User: The target is ribosome-binding factor A: MSSIHLNQIRPDSSSNRTRKVGSVVHQALSQILQTSISDPRISRTTITEVELSKDMKHARVFLTSTESRDVLQASVDHLNRAKSYIRHCLSDHLELKYTPALRFFADDLPSRSARVLQLIDETAKLSK

The starting minibinder is: DLKEIKKEIYELAEVFYALYKKHGDKEYYRAYLIALNITDFLMVIIELKDYVESVKKNGKVDRKKLEFIYNNYKDAAREAKEDLEDQ

Predicted structure:
């Protein structure tokens, strides 16, 4: 339970660093959305995941809401229209050397997952 | 229909990203970024179209709304340029 492999020290700093920075970006964005965005369409959204690219130049931000899917999508669209303002707030918040460009997505698992999985499976069959 | 096209391109971007994650081919990641940049410009076009129709209907210029659209255009162009420079 504690350790899977006794001598396995894997210093994959690139993957570890992007995960750690992604967590910090997640916390900062959650605070920014609550305090700096006064649009009522945003009030009921929650950030579920932040996925940082390997070079840390892009962040994929996933959102969910207790509201309807249409309201959630409208919130995503509004956040994407404001993404440069939010990026600016983030740069002030974290003092990163390079603040990742943001992109917001609805965390809409059922329909999106099925379509993407089908396309991935078709590509895997072609060859590798 | 511009909104529908934007939605389809956004979904295509997700497909390119998934293919990138599965295969590691940077051409899929480049296609993903291009698709996202296109959705940014489509949103600017949609907002500008709605703004022009509003001005035609009521004869009033809303400078704050126009400045917001211009900043979105400027930001989209800057991000596209940044993506090209990272190639």
């Amino acid at each position: 339970m504690s350790s899977i492999h006794l001598n396995q020290i894997r210093p994959d700093s690139s993957s570890n660093r992007t995960r750690k920075v992604g967590s910090v970006v997640h916390q900062a964005l959650s605070q920014i959305l609550q305090t700096s965005i006064s649009d009522p369409r945003i009030s009921r959204t929650t950030i579920t995941e932040v996925e940082l690219s390997k070079d840390m130049k892009h962040a994929r931000v996933f959102l969910t809401s207790t509201e309807s899917r249409d309201v959630l999508q409208a919130s995503v669209d509004h956040l994407n229209r404001a993404k440069s303002y939010i990026r600016h707030c983030l740069s002030d918040h974290l003092e990163l050397k390079y603040t990742p460009a943001l992109r917001f997505f609805a965390d809409d698992l059922p329909s999106r997952s099925a379509r993407v999985l089908q396309l991935i499976d078709e590509t895997a069959k072609l060859s590798k | 229909d511009l909104k529908e096209i934007k939605k389809e391109i956004y979904e295509l971007a997700e497909v390119f990203y998934a293919l990138y994650k599965k295969h590691g081919d940077k051409e899929y990641y480049r296609a993903y970024l291009i698709a996202l940049n296109i959705t940014d410009f489509l949103m600017v076009i949609i907002e500008l179209k709605d703004y022009v129709e509003s001005v035609k209907k009521n004869g009033k210029v809303d400078r704050k709304k126009l400045e917001f659209i211009y900043n979105n255009y400027k930001d989209a162009a800057r991000e596209a340029k940044e993506d090209l420079e990272d190639q």

Model: All structures and binding outcomes here are computed predictions, not measurements.

User: The first step is Y29->F with E79->Q. Binder Y29, on helix 2, hydrogen-bonds to target H58, and E79, on helix 3, forms a salt bridge with target K83. Would this variant be a stronger or a weaker candidate?

Model: Stronger, the predictions suggest, so it becomes the incumbent, the design that further swaps are made on. F29 still rests against target H58, while Q79 gives up the salt bridge and only grazes target R87 and A101. Neither polar contact seems essential, though the contacts don't explain the gain.

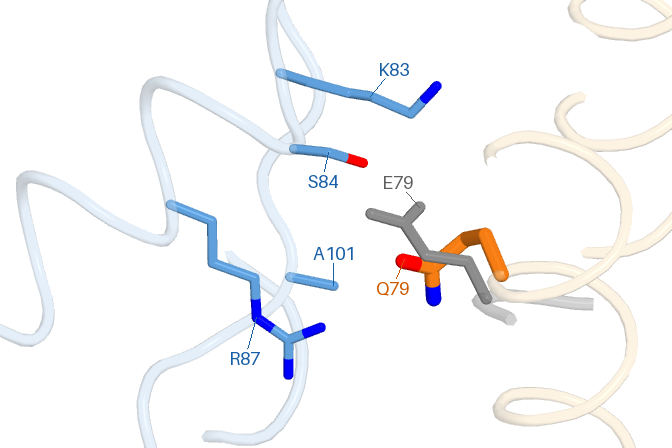
E79->Q, with the old side chain gray, the new one orange, and target K83, S84, R87 and A101 blue. The close-ups each come from a single predicted structure, whose polar contacts are dashed; only those that persist from model to model count as bonds in the text.

User: Next come K6->F, E14->N and Q79->M. On helix 1, K6 pairs with target D77, and E14 pairs with target R60 and touches F105. Q79 has only those glancing contacts. Tell me what this does to affinity.

Model: It lowers predicted affinity sharply, and the incumbent stays. The variant cannot be placed reliably on the target, plausibly because helix 1 loses charges that help position it.

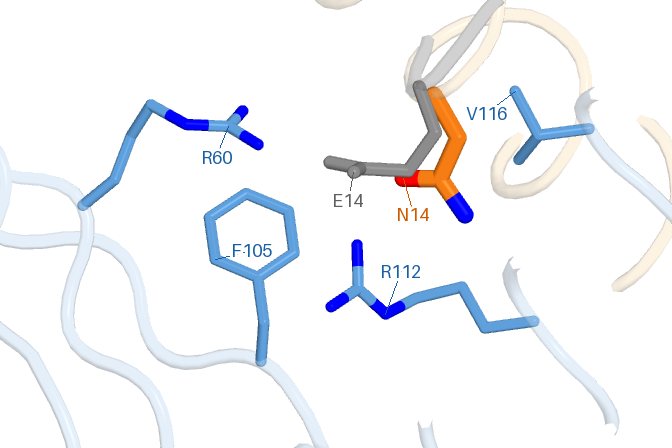
E14->N, overlaid on the earlier pose, with target R60, F105, R112 and V116.

User: Binder V15 leans on target L119, and N37 brushes target R103. Does V15->I with N37->Y build on what the incumbent does well, or undermine it?

Model: It undermines predicted binding. Both new residues keep much the same contacts, but binder Y10, M43 and D86 lose their packing against target R103, R81 and K57, respectively. The added bulk may disturb the fit elsewhere.

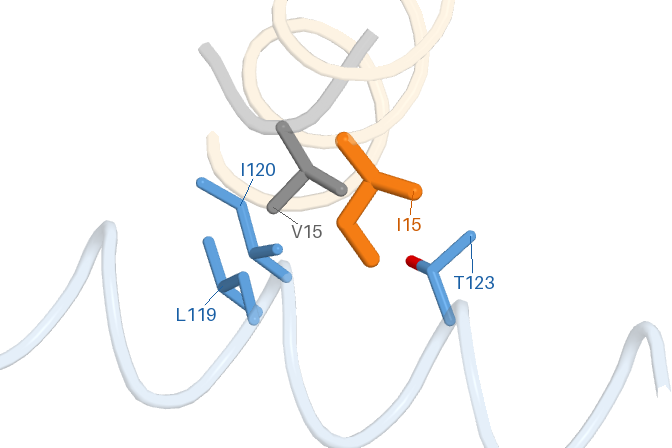
V15->I, with target L119, I120 and T123.

User: I'm deciding whether to order V15->Q, Y32->I and E47->D together. V15 meets target L119, Y32 hydrogen-bonds to target R60 and lies against it and F105, and E47 pairs with target R81. Is binding better or worse?

Model: Far worse, by prediction, with no dependable bound arrangement. Isoleucine offers neither the ring nor the hydroxyl of Y32, and glutamine puts a polar group at a hydrophobic contact. Either could contribute.

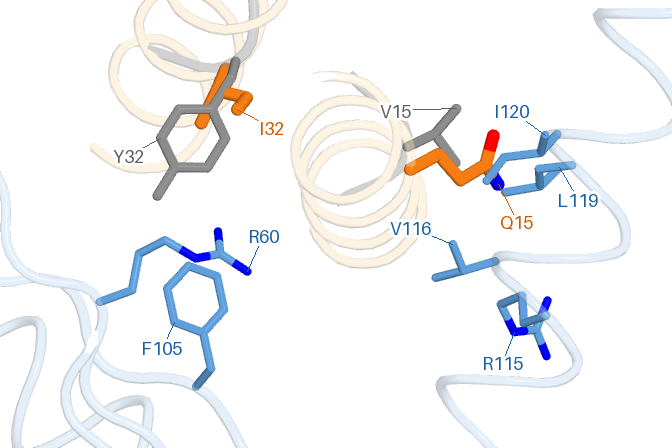
Y32->I and V15->Q, overlaid on the earlier pose, with target R60, F105, V116 and L119.

User: Binder E14 meets target R60 and F105, while Y17 hydrogen-bonds to target E51 and rests against it and R60. Is E14->F with Y17->R an upgrade?

Model: No, a large predicted downgrade, and the binding mode becomes uncertain. Removing an acid near target R60 while adding a positive charge there probably turns attraction into repulsion.

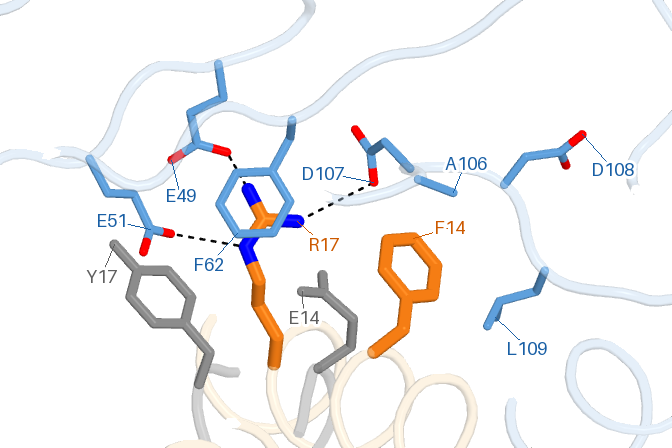
Y17->R and E14->F, with target E49, E51, F62 and L109.

User: Consider Y10->Q, E14->L and A18->I. Y10 hydrogen-bonds to target N80 and the F104 backbone, and touches target R103 and F105. E14 pairs with target R60, and A18 skims target V116. A stronger or a weaker candidate?

Model: Much weaker, it seems, as the prediction settles on no clear pose. Losing the acid at position 14 is again a suspect, though its effect can't be separated from the other swaps.

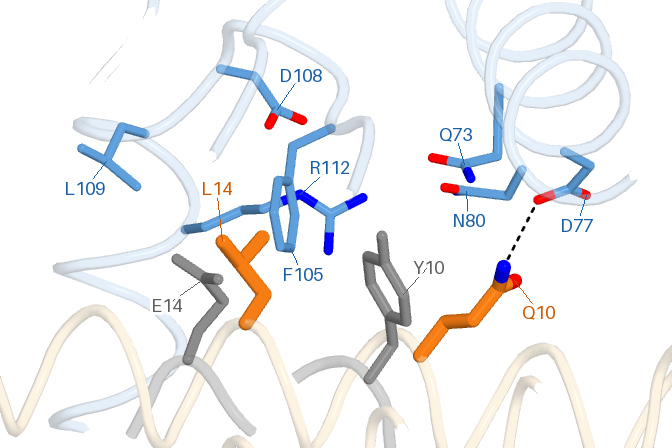
Y10->Q and E14->L, with target D77, N80, F105 and R112.

User: Binder K6 pairs with target D77, Y17 contacts target E51 and R60, and D86 forms a salt bridge with target K57. What do K6->H, Y17->K and D86->N do to affinity?

Model: They lower expected affinity greatly, leaving no trustworthy placement. The likely costs are weakened charge pairing and a lysine where an aromatic ring lay against the positive target R60.

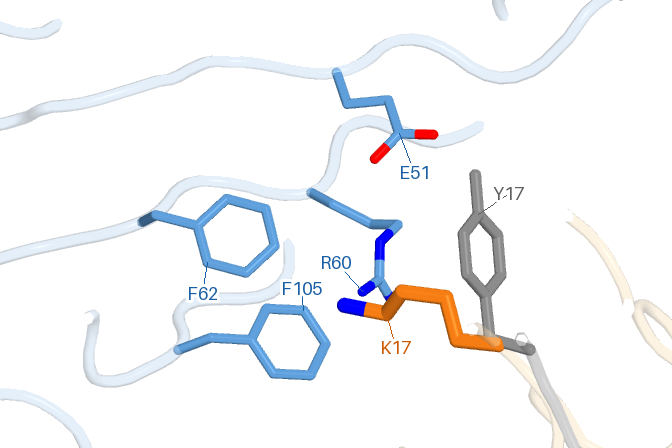
Y17->K, overlaid on the earlier pose, with target E51, R60, F62 and F105.

User: Now V15->Y, T39->V and E47->W. V15 touches target L119, T39 just reaches target R103, and E47 pairs with target R81. Does this undermine the incumbent or build on it?

Model: It undermines modelled binding severely, and no convincing complex emerges. The large rings may not fit, and tryptophan cannot replace the salt bridge. The incumbent still carries only Y29->F and E79->Q.

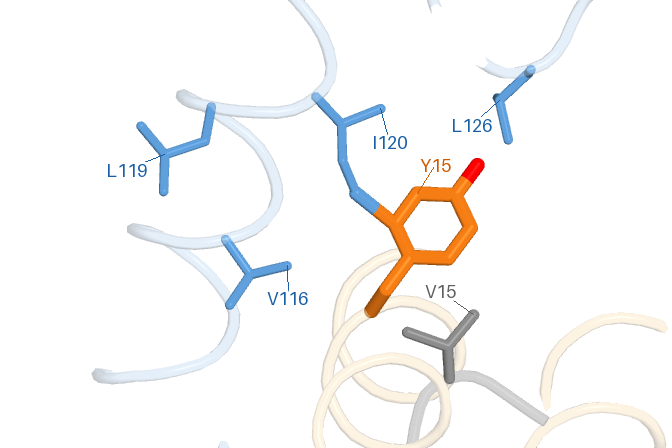
V15->Y, with target V116, L119, I120 and L126.

User: Suppose I order Y10->E, K22->R and N72->H. Y10 contacts target N80 and the strand from R103 to F105, K22 has no steady partner, and N72 grazes target R81. Better or worse?

Model: Better; predicted binding improves, and all three swaps join the incumbent. R22 forms a salt bridge with target D121, and H72 settles against target R81. E10 loses the tyrosine's contacts and sits near target D77, a like charge.

The pose also shifts. Binder E11 gains a salt bridge with target R112 and a backbone hydrogen bond with S113. Binder E14 trades target F105 for L109, V15 leaves target L119, and D86 loses its packing against target K57. A better hold along the target's C-terminal helix may outweigh the losses, but no single swap can be credited.

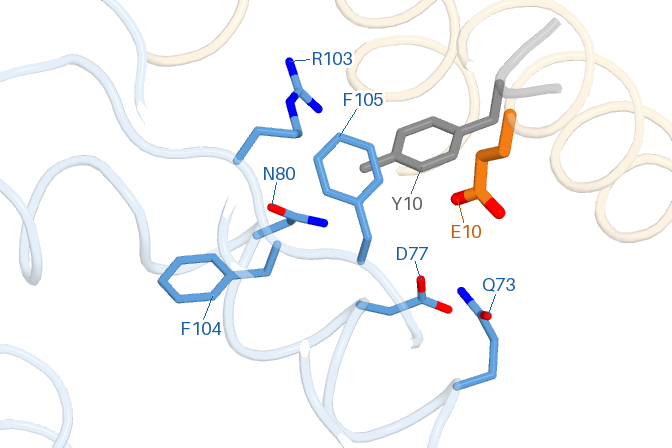
Y10->E, with target D77, N80, R103, F104 and F105.

User: Binder Y17 contacts target E51 and R60, F29 rests on target H58, and E47 pairs with target R81. Is combining Y17->A, F29->Y and E47->D an upgrade?

Model: No, a predicted downgrade. Y29 hydrogen-bonds to target H58 and touches S53, and D47 keeps the salt bridge, but A17 hardly reaches target R60. The pose moves, and binder E11 loses target R112 and S113. Removing the Y17 ring is a plausible cause.

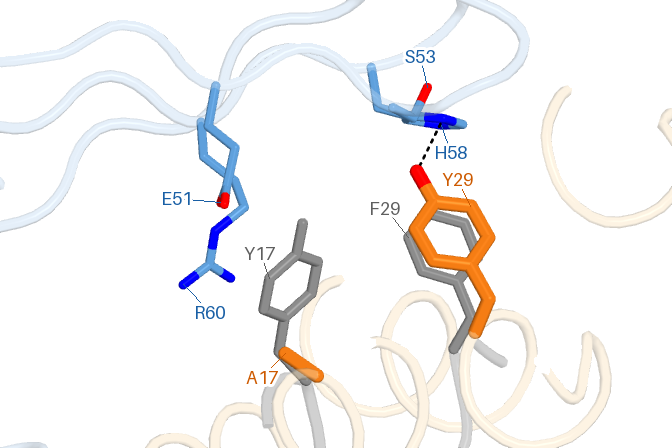
F29->Y and Y17->A, with target E51, S53, H58 and R60.

User: Take Y17->N with H72->Y. Y17 lies against target E51 and R60, and H72 against target R81. Would that be a stronger or a weaker candidate?

Model: Weaker, by prediction. Y72 still meets target R81, whereas N17 loses target E51 and only brushes R60. Some packing elsewhere goes too. Asparagine is probably too short to stand in for tyrosine.

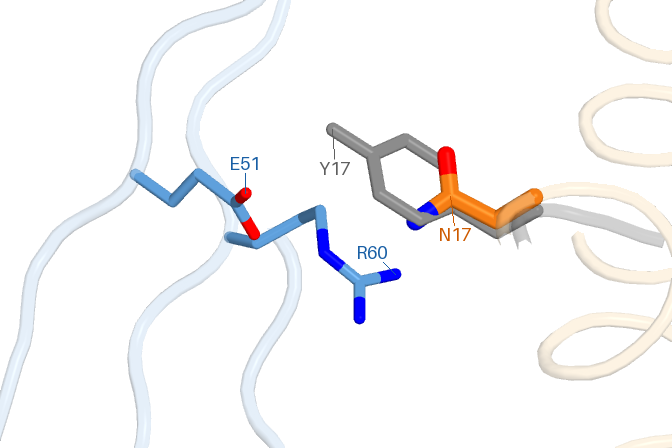
Y17->N, with target E51 and R60.

User: Binder K6 pairs with target D77, and L19 nestles against target L117 and I120. L36 touches target R103 and F105, with a backbone hydrogen bond to the former. Tell me what K6->D, L19->F and L36->W do to affinity.

Model: They lower computed affinity steeply. D6 has no stable partner, F19 keeps target I120 but loses L117, and W36 retains the leucine's contacts. Binder Y32 also comes off target F105. Target D77 may repel the new acid, and the larger rings may disturb nearby packing.

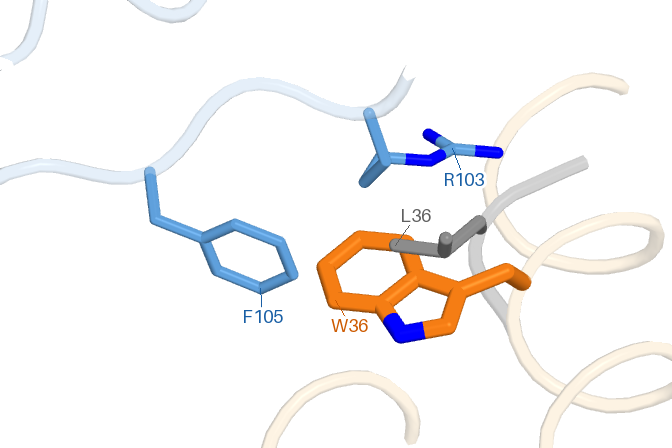
L36->W, with target R103 and F105.

User: Binder E11 engages target R112 and S113, Y17 target E51 and R60, and H72 target R81. Do E11->M, Y17->Q and H72->N build on the incumbent or undermine it?

Model: They undermine it badly in the prediction. In a shifted pose, M11 lies against target R115, V116 and L119, Q17 hydrogen-bonds to target R60, and N72 to target S84 and the R81 backbone. These contacts apparently cannot repay the loss of the Y17 ring and of the salt bridges from binder E11 and K6.

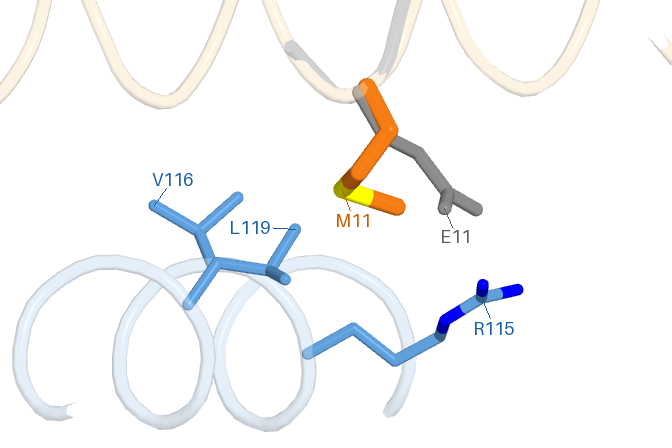
E11->M, with the old binder overlaid on the new pose, and target R115, V116 and L119.

User: I'm weighing an order for V15->Q with M43->E. V15 now sits against target V116, and M43 against target D77 and R81. Does the variant bind better or worse?

Model: Worse; predicted binding drops a long way. Q15 touches target T123 and E43 pairs with target R81, but the binder shifts, and its K6 and E11 lose their salt bridges. Making these hydrophobic contacts polar may favor a poorer alignment.

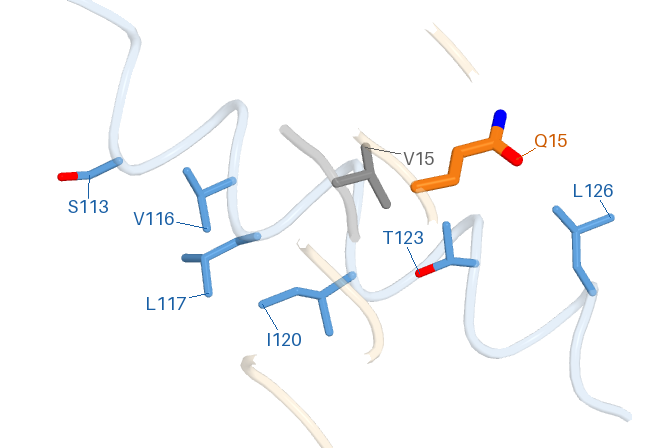
V15->Q, with target V116, L117, I120 and T123.

User: Binder E10 sits near target D77. E14 pairs with target R60 and touches L109, P110 and S113, while D40 bridges target K83 and R103. Is E10->Y with E14->K and D40->T an upgrade?

Model: No, a major predicted downgrade, without a reliable docked structure. Tyrosine at position 10 is compatible with earlier designs, so suspicion falls on placing lysine near target R60 and removing the acid between target K83 and R103.

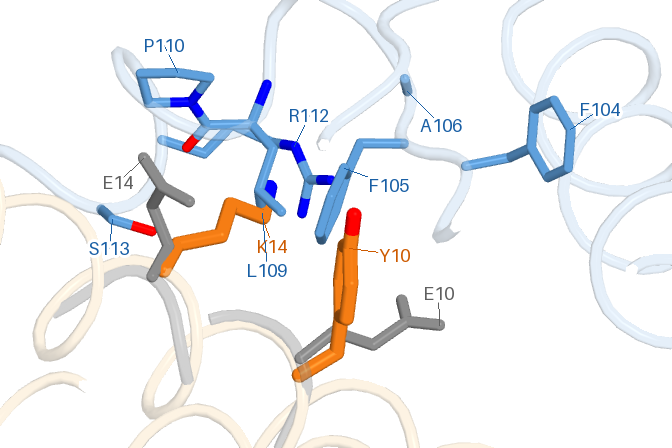
E14->K and E10->Y, overlaid on the earlier pose, with target F105, L109, P110 and S113.

User: How about L36->Q with D86->N? L36 contacts target R103 and F105, and D86 pairs with target K57. Stronger or weaker?

Model: Neither; predicted binding seems about equivalent, so the incumbent stays. Q36 keeps the backbone hydrogen bond and packing with target R103 but loses F105. N86 trades the salt bridge for packing against target K57 and a hydrogen bond to target Y98, which may offset the losses.

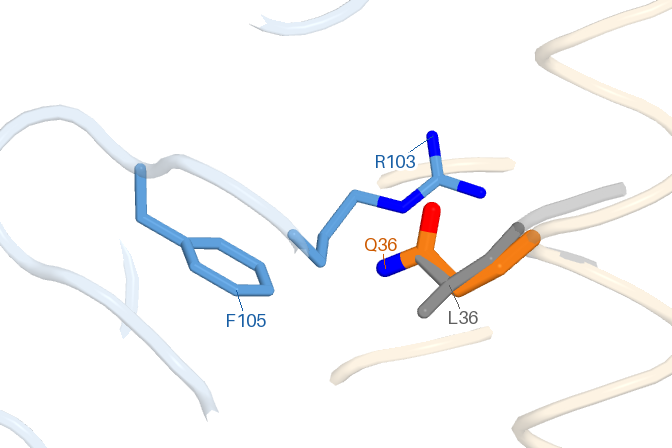
L36->Q, with target R103 and F105.

User: Binder F29 rests on target H58, and E82 pairs with target R87 and hydrogen-bonds to Y98. What do F29->H and E82->Y do to affinity?

Model: They lower predicted affinity by a wide margin. H29 still touches target H58, but Y82 merely leans on target R87, without either polar contact. Binder Y32 and M43 lose packing as well. The missing carboxylate is a likely cause, though H29 may contribute.

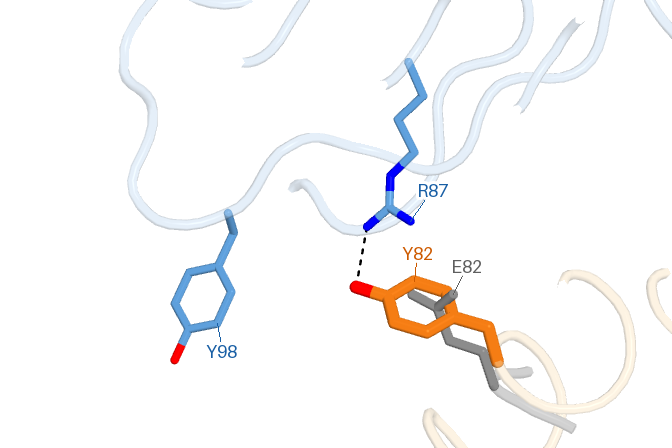
E82->Y, with target R87 and Y98.

User: Which design comes out best, and what does this target want from a binder?

Model: The best is the incumbent carrying Y10->E, K22->R, Y29->F, N72->H and E79->Q. It is predicted to bind far better than the start, with a confidently modelled interface.

Its sequence is: DLKEIKKEIEELAEVFYALYKRHGDKEYFRAYLIALNITDFLMVIIELKDYVESVKKNGKVDRKKLEFIYNHYKDAARQAKEDLEDQ

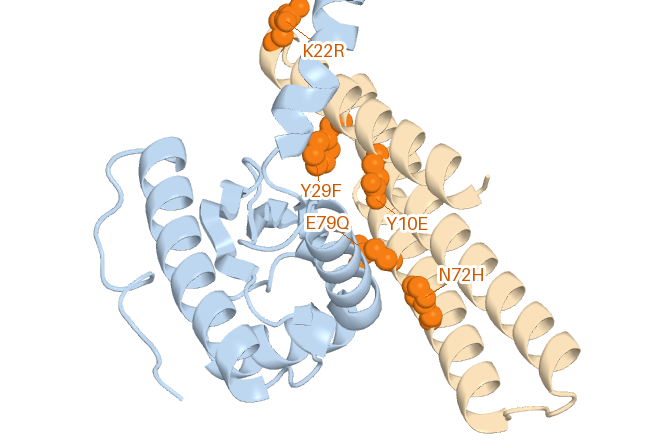
The final complex, with the target pale blue, the binder pale orange, and side chains that differ from the start as orange spheres.

Because swaps always come in groups, the preferences at single positions are inferences. The predictions favor binder acids facing the target's basic residues: E11 at R112, E14 at R60, D40 at K83 and R103, E47 at R81, and E82 at R87. In return, binder K6, K21 and R22 meet target D77, E51 and D121.

They also favor binder tyrosines at 17 and 32 around target R60, and rings at 29 and 72 against target H58 and R81. Modest hydrophobic side chains at binder 15, 18 and 19 suit target V116, L117 and I120, as methionine at 43 suits the surface by target D77 and R81. Binder positions 10, 36, 79 and 86 tolerate at least some change.

The predictions disfavor replacing E14 or Y17, reversing paired charges, and making position 15 bulkier or polar. New local contacts are not expected to help when they come at the cost of the salt bridges along binder helix 1.